The target was a NIPSNAP family protein from Alphaproteobacteria.

Target sequence: MIIEKRTYTLRPGGTAQYMEIYQKFGLRVQTKILGGLVGWYHPEVGELNQIVHMWAYKTLAERTRRRAKLQKTKEWQTYLAKQREAELIIKQDSQILIPASWSPVPKIK

Starting minibinder sequence: HELEKNIPAGLEPLDRILLLHILMQQNANDPEKVQAYNDRIEELAKENGFTYKVLKELVFDPNEPPDGEVEVTLPDGETVTLPLVRFDQ

Folding the sequences together gives this model.
């Protein structure tokens, strides 16, 4: 099992609008196709104007297949177009994490 | 190899290819790095007996992230598609 942690830095004040667009246009299709949402967060203290979300996959190959499938959907392309129009993202970062043997096991649909 | 300095040495060839793909997408704003990662993915695929097939040629646009798509097929017939598009959400 692998965990992908994605961190986006947004323009100041952009978090609420990013979350509204995501919830309305992106959340359903992404969770359906990726299947392993671990959590979705935004900082209260520390580096503000960020969102953090984590996804579990059985393997890197499964991650690649699911994300390729997501990319080909009309719903996801509509979501991406709305986020591009809003111009909220300054920076995107990603990490591939390996769970410790004692870490809680996320459910993957 | 300089592109793989942060990738563990003991990974299976497919997993190494997939990590290189992630690194390539993280560097989508640097055409030289994107080309170098893609060339390394092709090299590793061939070295390990995988089929490497170009579905869409890699294209650089100064106003957009690189575009392209590659298919890697393992000897057992397992296939993964690698879209060489902008770092998506």
């Amino acid at each position: 099992m692998i965990i992908e942690k994605r961190t986006y830095t947004l323009r100041p004040g952009g978090t609420a609008q990013y979350m509204e667009i995501y919830q309305k246009f992106g959340l359903r299709v992404q969770t359906k196709i990726l299947g392993g949402l671990v959590g979705w967060y935004h900082p209260e203290v520390g580096e503000l104007n960020q969102i953090v979300h984590m996804w579990a996959y059985k393997t890197l190959a499964e991650r690649t297949r699911r994300r390729a499938k997501l990319q080909k959907t009309k719903e996801w392309q509509t979501y991406l177009a709305k986020q591009r129009e809003a111009e909220l993202i300054i920076k995107q970062d990603s990490q591939i994490l390996i769970p410790a043997s004692w870490s809680p096991v996320p459910k993957i649909k | 190899h300089e592109l793989e300095k942060n990738i563990p040495a003991g990974l299976e060839p497919l997993d190494r290819i997939l990590l290189l793909h992630i690194l390539m997408q993280q560097n989508a704003n640097d055409p030289e790095k994107v080309q170098a990662y893609n060339d390394r993915i092709e090299e590793l695929a061939k070295e390990n007996g995988f089929t490497y097939k170009v579905l869409k040629e890699l294209v650089f646009d100064p106003n957009e992230p690189p575009d392209g798509e590659v298919e890697v097929t393992l000897p057992d017939g397992e296939t993964v598609t690698l879209p060489l598009v902008r770092f998506d959400q």

All structures and binding outcomes were computed rather than measured.

## Design 1: T81H

Binder T81, in strand 3, lightly touched target T64 and A68. T81H was predicted to be tolerated, without gain, and the starting sequence remained the working design. Histidine also reached target K72, but its contacts stayed marginal, probably too marginal to matter.

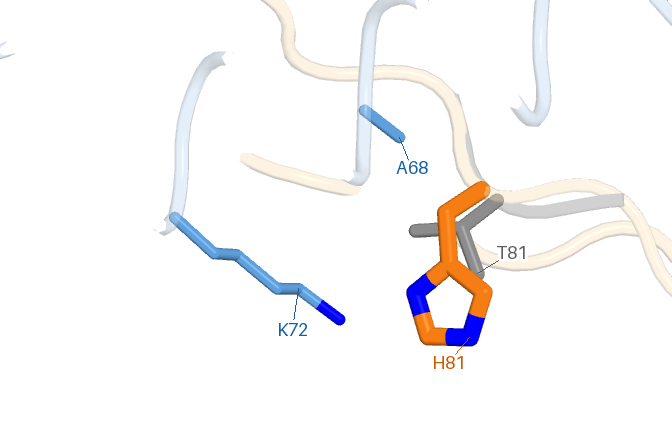
T81H near target A68 and K72, with the old side chain gray, the new one orange and target residues blue. Throughout, dashed lines are the polar contacts of just the one model drawn; the text goes by what most predictions agree on, which may be fewer bonds.

## Design 2: L18Q

Binder L18, in helix 1, packed against target L60, A61 and T64. Glutamine here was computed to be strongly unfavorable, and no reliable pose emerged. Its polar amide probably suited this largely nonpolar patch poorly.

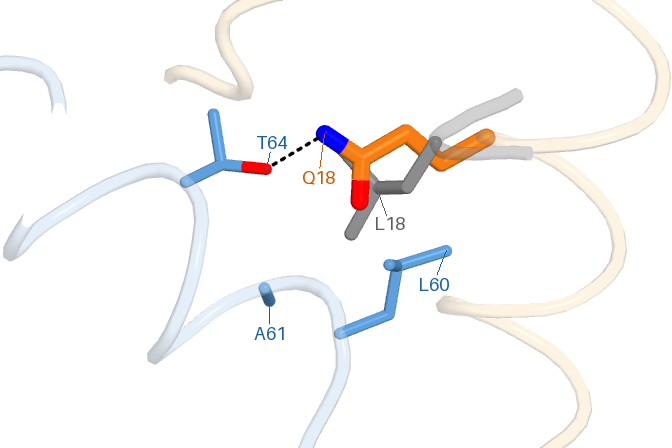
L18Q with target L60, A61 and T64.

## Design 3: L18E

L18E placed a carboxylate where the binder's leucine met target L60, A61 and T64. The design underperformed badly in silico and could not be placed with confidence. The cost of stripping water from a charged group was a plausible cause.

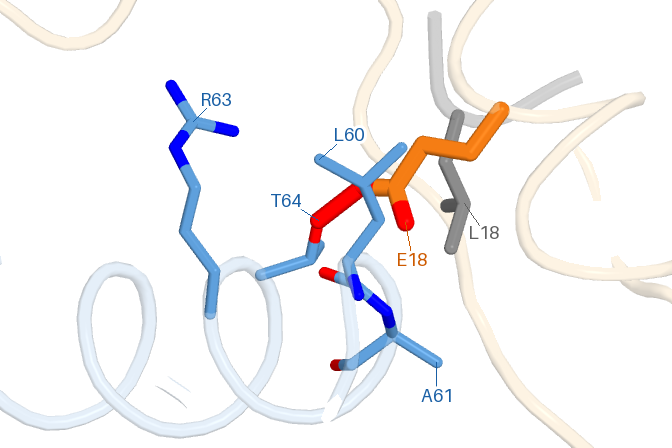
L18E with target L60, A61, R63 and T64.

## Design 4: L18I

L18I exchanged the leucine lying against target L60, A61 and T64 for its isomer. The calculation disfavored it, though less than glutamine or glutamate. The pose was uncertain, but shape appeared to matter alongside hydrophobicity, since isoleucine branches closer to the backbone.

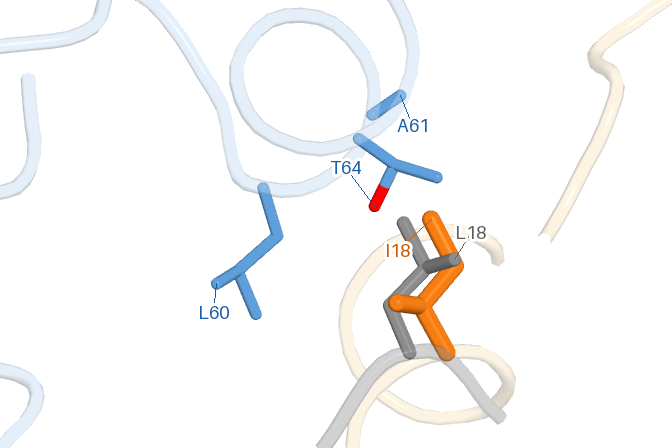
L18I with target L60, A61 and T64.

## Design 5: L18Y, Q89H

Tyrosine at binder L18 was paired with histidine at the terminal Q89. That glutamine had packed among target Y8, Y79, L80, Q83 and I89, hydrogen bonding to target Y18 and Y79 and, through its backbone, to target Q30 and R67. The pair was predicted to be severely damaging and gave no dependable pose. Either ring may have fitted poorly.

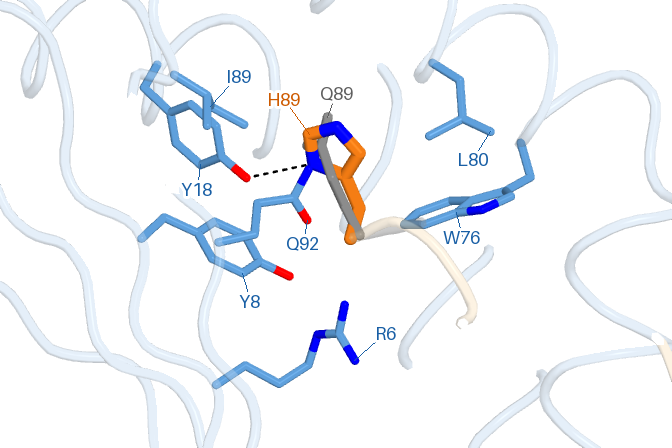
Q89H with target R6, Y8, Y18, W76, L80, I89 and Q92.

## Design 6: L18Q, R86F

L18Q was combined with phenylalanine at binder R86, a loop residue near the like-charged target R84. The result was strongly disfavored by the calculation, with the binding mode unresolved. L18Q alone had fared similarly, so little could be inferred about R86F.

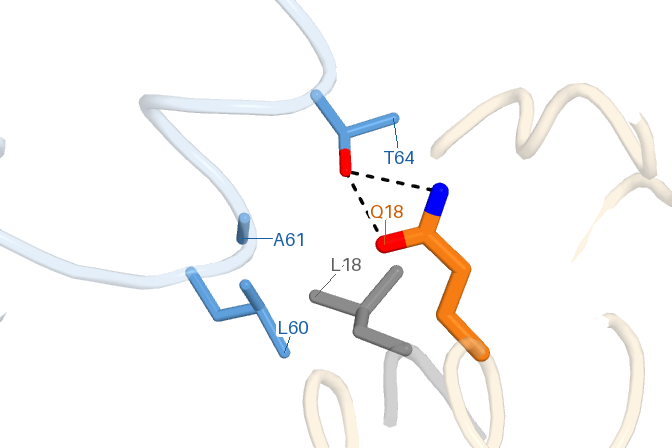
L18Q beside target L60, A61 and T64.

## Design 7: R86E

R86E reversed the binder charge lying near target R84. It was computed to be unfavorable. Although an acid might have relieved repulsion, no trustworthy pose was obtained, and the contacts did not explain the result.

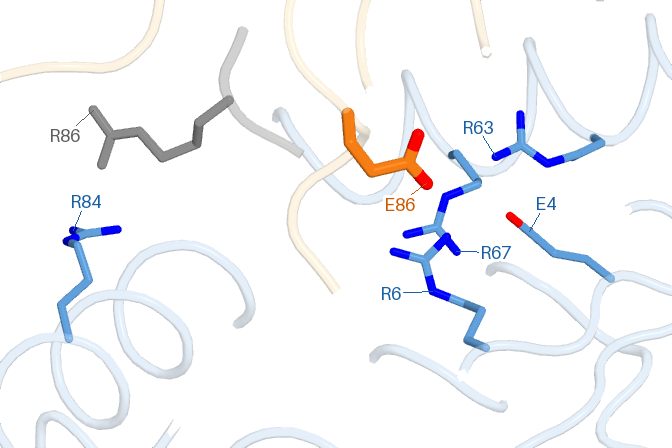
R86E laid onto the working design's pose, with target E4, R6, R63, R67 and R84.

## Design 8: L19Y, F87Y

Tyrosines replaced binder L19, in helix 1 against target L60 and I96, and binder F87, in the terminal loop against target R6, Q92, D93 and S94. The design underperformed by a wide margin in silico, and its placement was uncertain. Crowding at position 19 was possible, but neither substitution was isolated.

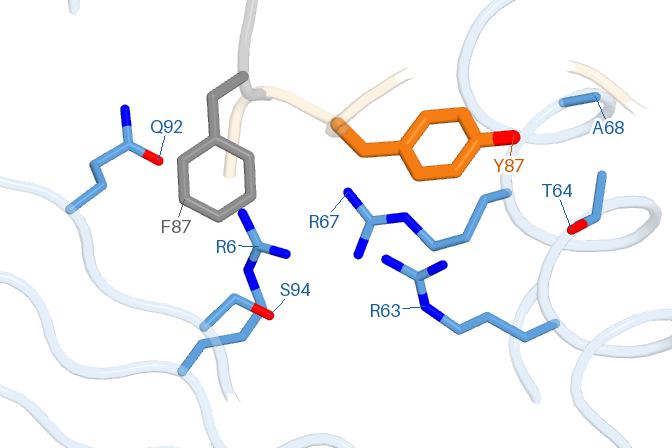
F87Y with target R6, R63, T64, R67, A68, Q92 and S94.

## Design 9: V80R, V85E

In binder strand 3, arginine replaced V80, which rested on target T64, and glutamate replaced V85, which grazed target Q71. Together they were predicted to be highly damaging. No reliable complex was modelled, but losing strand-favoring valines may have weakened the sheet or its packing against the target.

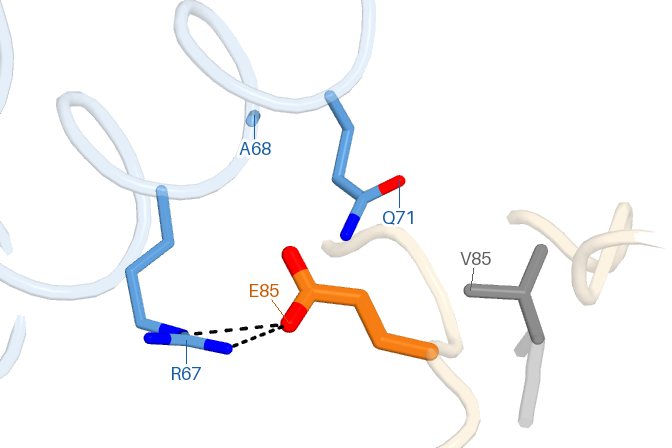
V85E with target R67, A68 and Q71.

## Design 10: I22E, V80I, D88E

Binder I22, in helix 1, packed against target R63 and I96, and binder V80 against target T64. Binder D88, in the terminal loop, formed salt bridges with target R6 and R67 and backbone hydrogen bonds to target R6 and Q92. With I22E, V80I and D88E, the modelled interface deteriorated.

The new E22 paired with target R63 and hydrogen bonded to target S94, while binder I80 added target R65. Binder E88 turned toward target L80 and R84, and binder F87 lost most of its packing. This loop rearrangement may have outweighed the gains.

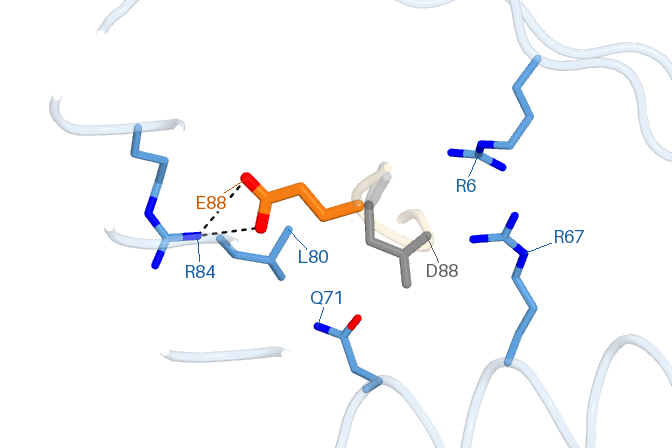
D88E with target R6, R67, Q71, L80 and R84.

## Design 11: L18N

L18N put a short amide in place of the leucine contacting target L60, A61 and T64. The calculation strongly disfavored it and yielded no convincing pose. As with glutamine and glutamate, lost nonpolar packing was the likely cause.

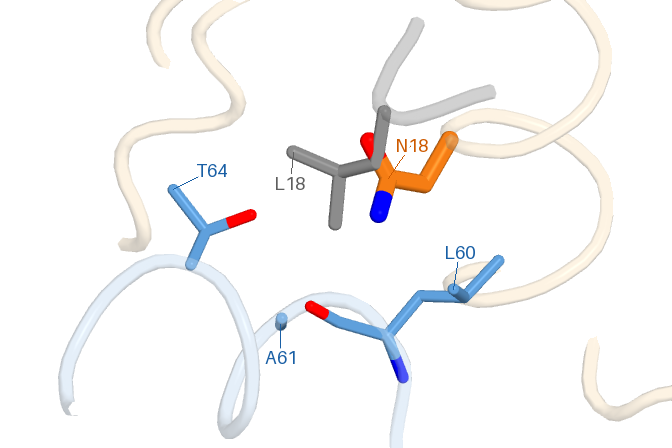
L18N with target L60, A61 and T64.

## Design 12: Q26N

Binder Q26, in helix 1, hydrogen bonded to the backbone of target S94. Shortening it to asparagine was computed to be strongly favorable, and Q26N entered the working design.

Asparagine kept that bond and added packing against target D93. Binder F87 exchanged target R6 and S94 for target I89, while binder D88 gained a hydrogen bond to target Q92 and lost its backbone bond to target R6. The shorter, less flexible amide probably fitted the target strand more closely.

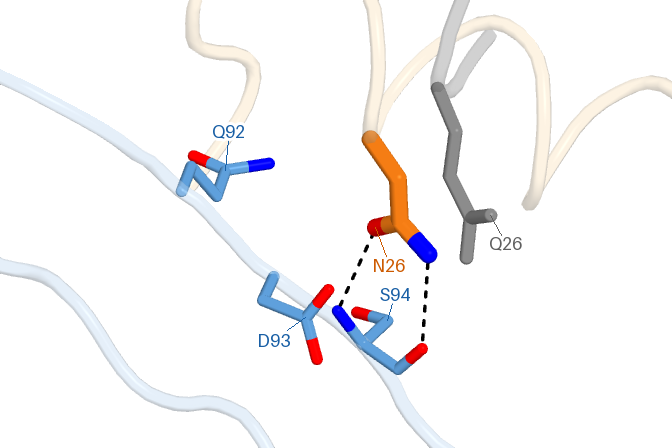
Q26N with target Q92, D93 and S94.

## Design 13: P66V, D88W, Q89Y

Valine replaced binder P66, a loop residue without steady target contact. Tryptophan replaced binder D88, which paired with target R6 and R67, and tyrosine replaced binder Q89, which bonded to target Y18 and Y79. The modelled interface deteriorated sharply.

Valine made no steady contact either. Tryptophan lay against target Q83, R84 and I89, while tyrosine met target R67 and made a backbone bond to target Y8. The bulky rings probably could not compensate for the lost polar network.

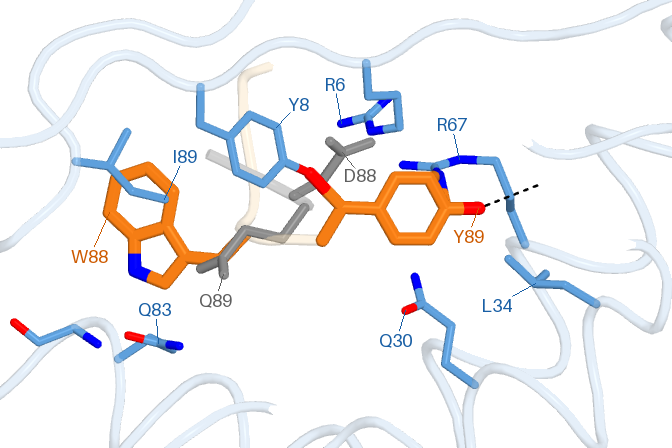
Q89Y and D88W with target R6, Y8, Q30, L34, R67, Q83, R84 and I89.

## Design 14: N29L

Binder N29, in a loop, hydrogen bonded to the backbone of target I90. N29L was computed to be neutral and was not retained. Leucine only brushed that residue, suggesting that the bond had contributed little.

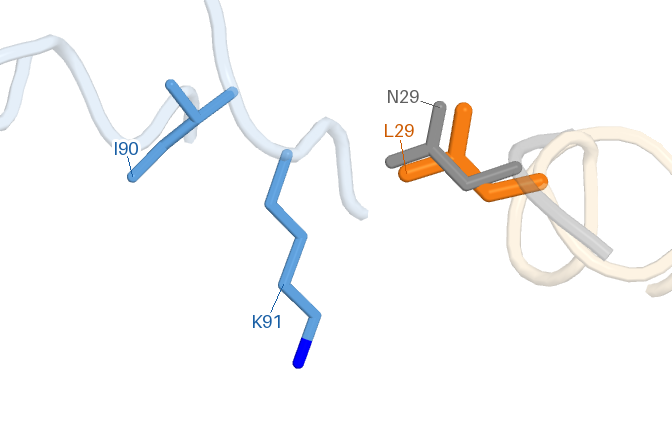
N29L with target I90 and K91.

## Design 15: N29L, V80Y

N29L, at the contact with target I90, was combined with tyrosine at binder V80, which sat on target T64. This design outperformed the working design in silico, and both substitutions were carried forward.

Tyrosine spread across target A61, T64 and R65 and hydrogen bonded to that arginine, while binder D88 gained a backbone bond to target Q92. Because N29L alone was neutral, broader coverage of the target helix probably supplied the gain.

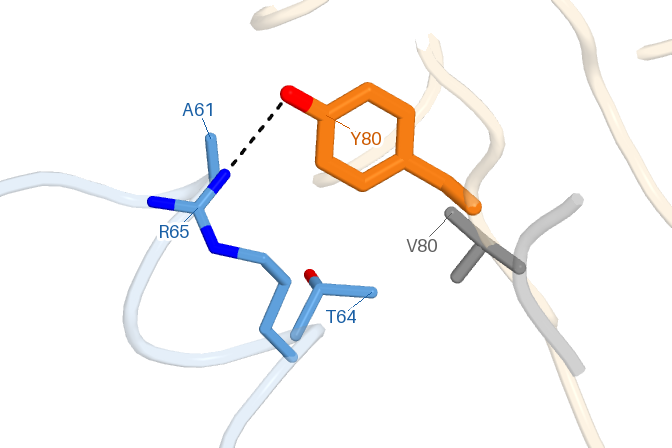
V80Y with target A61, T64 and R65.

## Design 16: G68M, Y80I, F87Y

Binder G68, in strand 2, had no steady target contact. Binder Y80 covered target A61, T64 and R65, and binder F87 met target I89, K91 and Q92. G68M, Y80I and F87Y together were predicted to be severely damaging.

Methionine found no lasting partner, isoleucine retained only target T64, and tyrosine added a bond to the backbone of target I90. Reduced helix coverage or strain from replacing glycine could have been responsible.

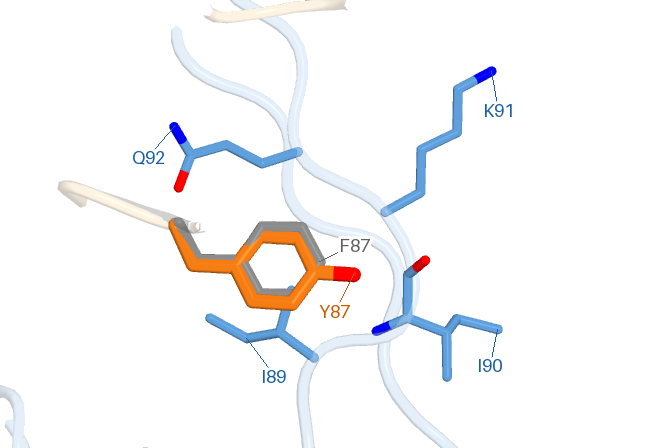
F87Y with target I89, I90, K91 and Q92.

## Design 17: L18M, F87Y, D88Y

L18M altered the leucine on target L60, A61 and T64, F87Y the ring on target I89, K91 and Q92, and D88Y the acid paired with target R6 and R67. The combination was disfavored by the calculation.

The pose shifted, leaving the new residues against only target T64, I89 and L80, respectively. Binder E78 and Y80 also lost their polar bonds to target R65. No single substitution could be blamed for these scattered losses.

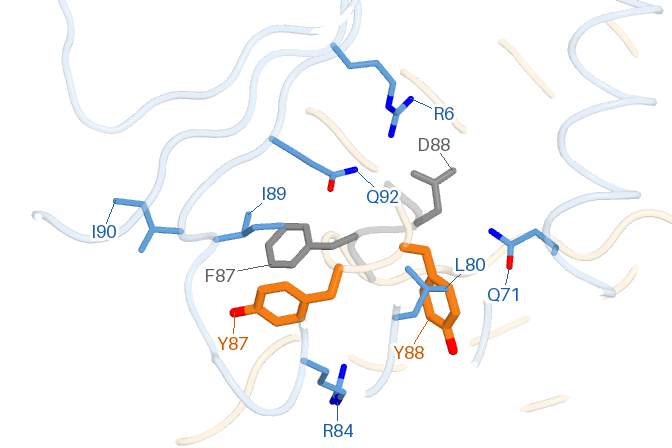
D88Y and F87Y with target R6, Q71, L80, R84, I89, I90 and Q92.

## Design 18: Y80F, F87Y

Y80F removed the hydroxyl bonded to target R65, and F87Y added one to the ring against target I89, K91 and Q92. The pair was predicted to be tolerated, with no advantage, and was not adopted. Both rings kept their packing, and binder Y87 bonded to the backbone of target I90. The ring at position 80 seemed more important than its hydroxyl, although opposing effects could have cancelled.

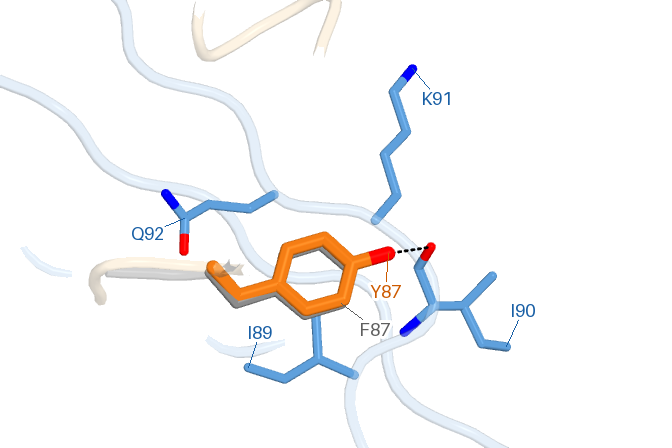
F87Y beside target I89, I90, K91 and Q92.

## Design 19: P83D, L84F, D88N

In binder strand 3, P83 scarcely reached target Q71, and its neighbor L84 made no steady target contact. Binder D88 formed salt bridges with target R6 and R67 and hydrogen bonds with target W76 and Q92. P83D, L84F and D88N were together predicted to be advantageous, and all were retained.

Aspartate packed against target Q71, while phenylalanine remained without a steady partner. Asparagine gave up the salt bridges but hydrogen bonded to target R6 and Q92, suggesting that compact polar geometry mattered more than charge. Individual contributions were not separated.

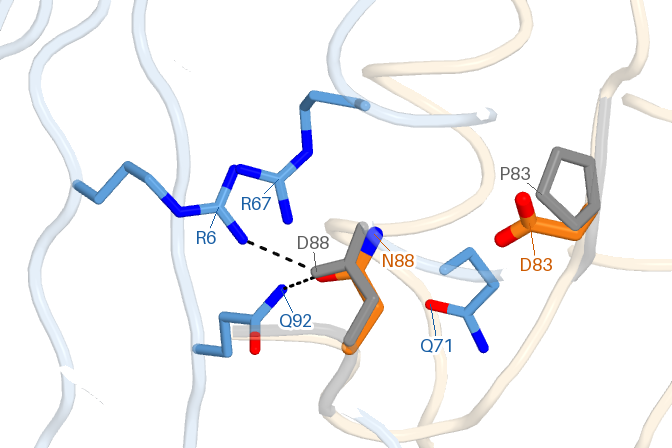
D88N and P83D with target R6, R67, Q71 and Q92.

## Final design and target preferences

Design 19 was the best overall, carrying Q26N, N29L, V80Y, P83D, L84F and D88N. It far outperformed the start in silico, and its interface was modelled with confidence.

Final sequence: HELEKNIPAGLEPLDRILLLHILMQNNALDPEKVQAYNDRIEELAKENGFTYKVLKELVFDPNEPPDGEVEVTLPDGETYTLDFVRFNQ

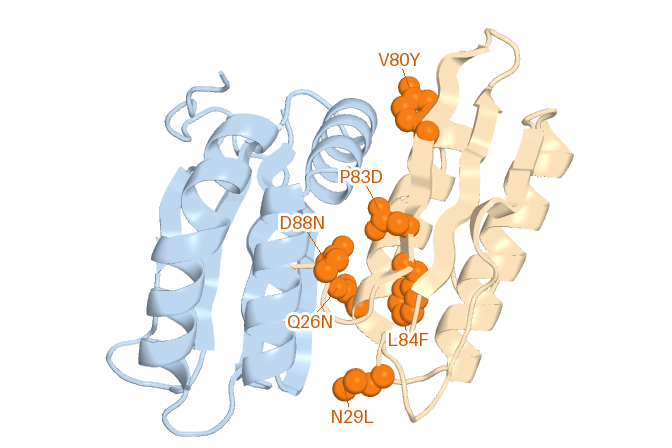
The final complex, with the target pale blue, the binder pale orange and side chains that differ from the start as orange spheres.

In binder helix 1, the predictions favored leucine at 18 against target L60, A61 and T64, flanked by the binder's nonpolar L19 and I22. Asparagine at 26, against target D93 and S94, gave the clearest single gain. An aromatic ring at binder position 80 appeared to suit target A61, T64 and R65, beside the salt bridge from binder E78.

In the terminal loop, the favored arrangement had an aromatic residue at 87 along target I89 to Q92, a short polar residue at 88 facing target R6 and Q92, and glutamine at 89 bonded to target Y18 and Y79.

The calculations argued against polar residues or isoleucine at binder position 18 and glutamate at 86. Larger residues at 88, rings at 19 or 89, and charges at 80 and 85 were also disfavored, though only in combined substitutions.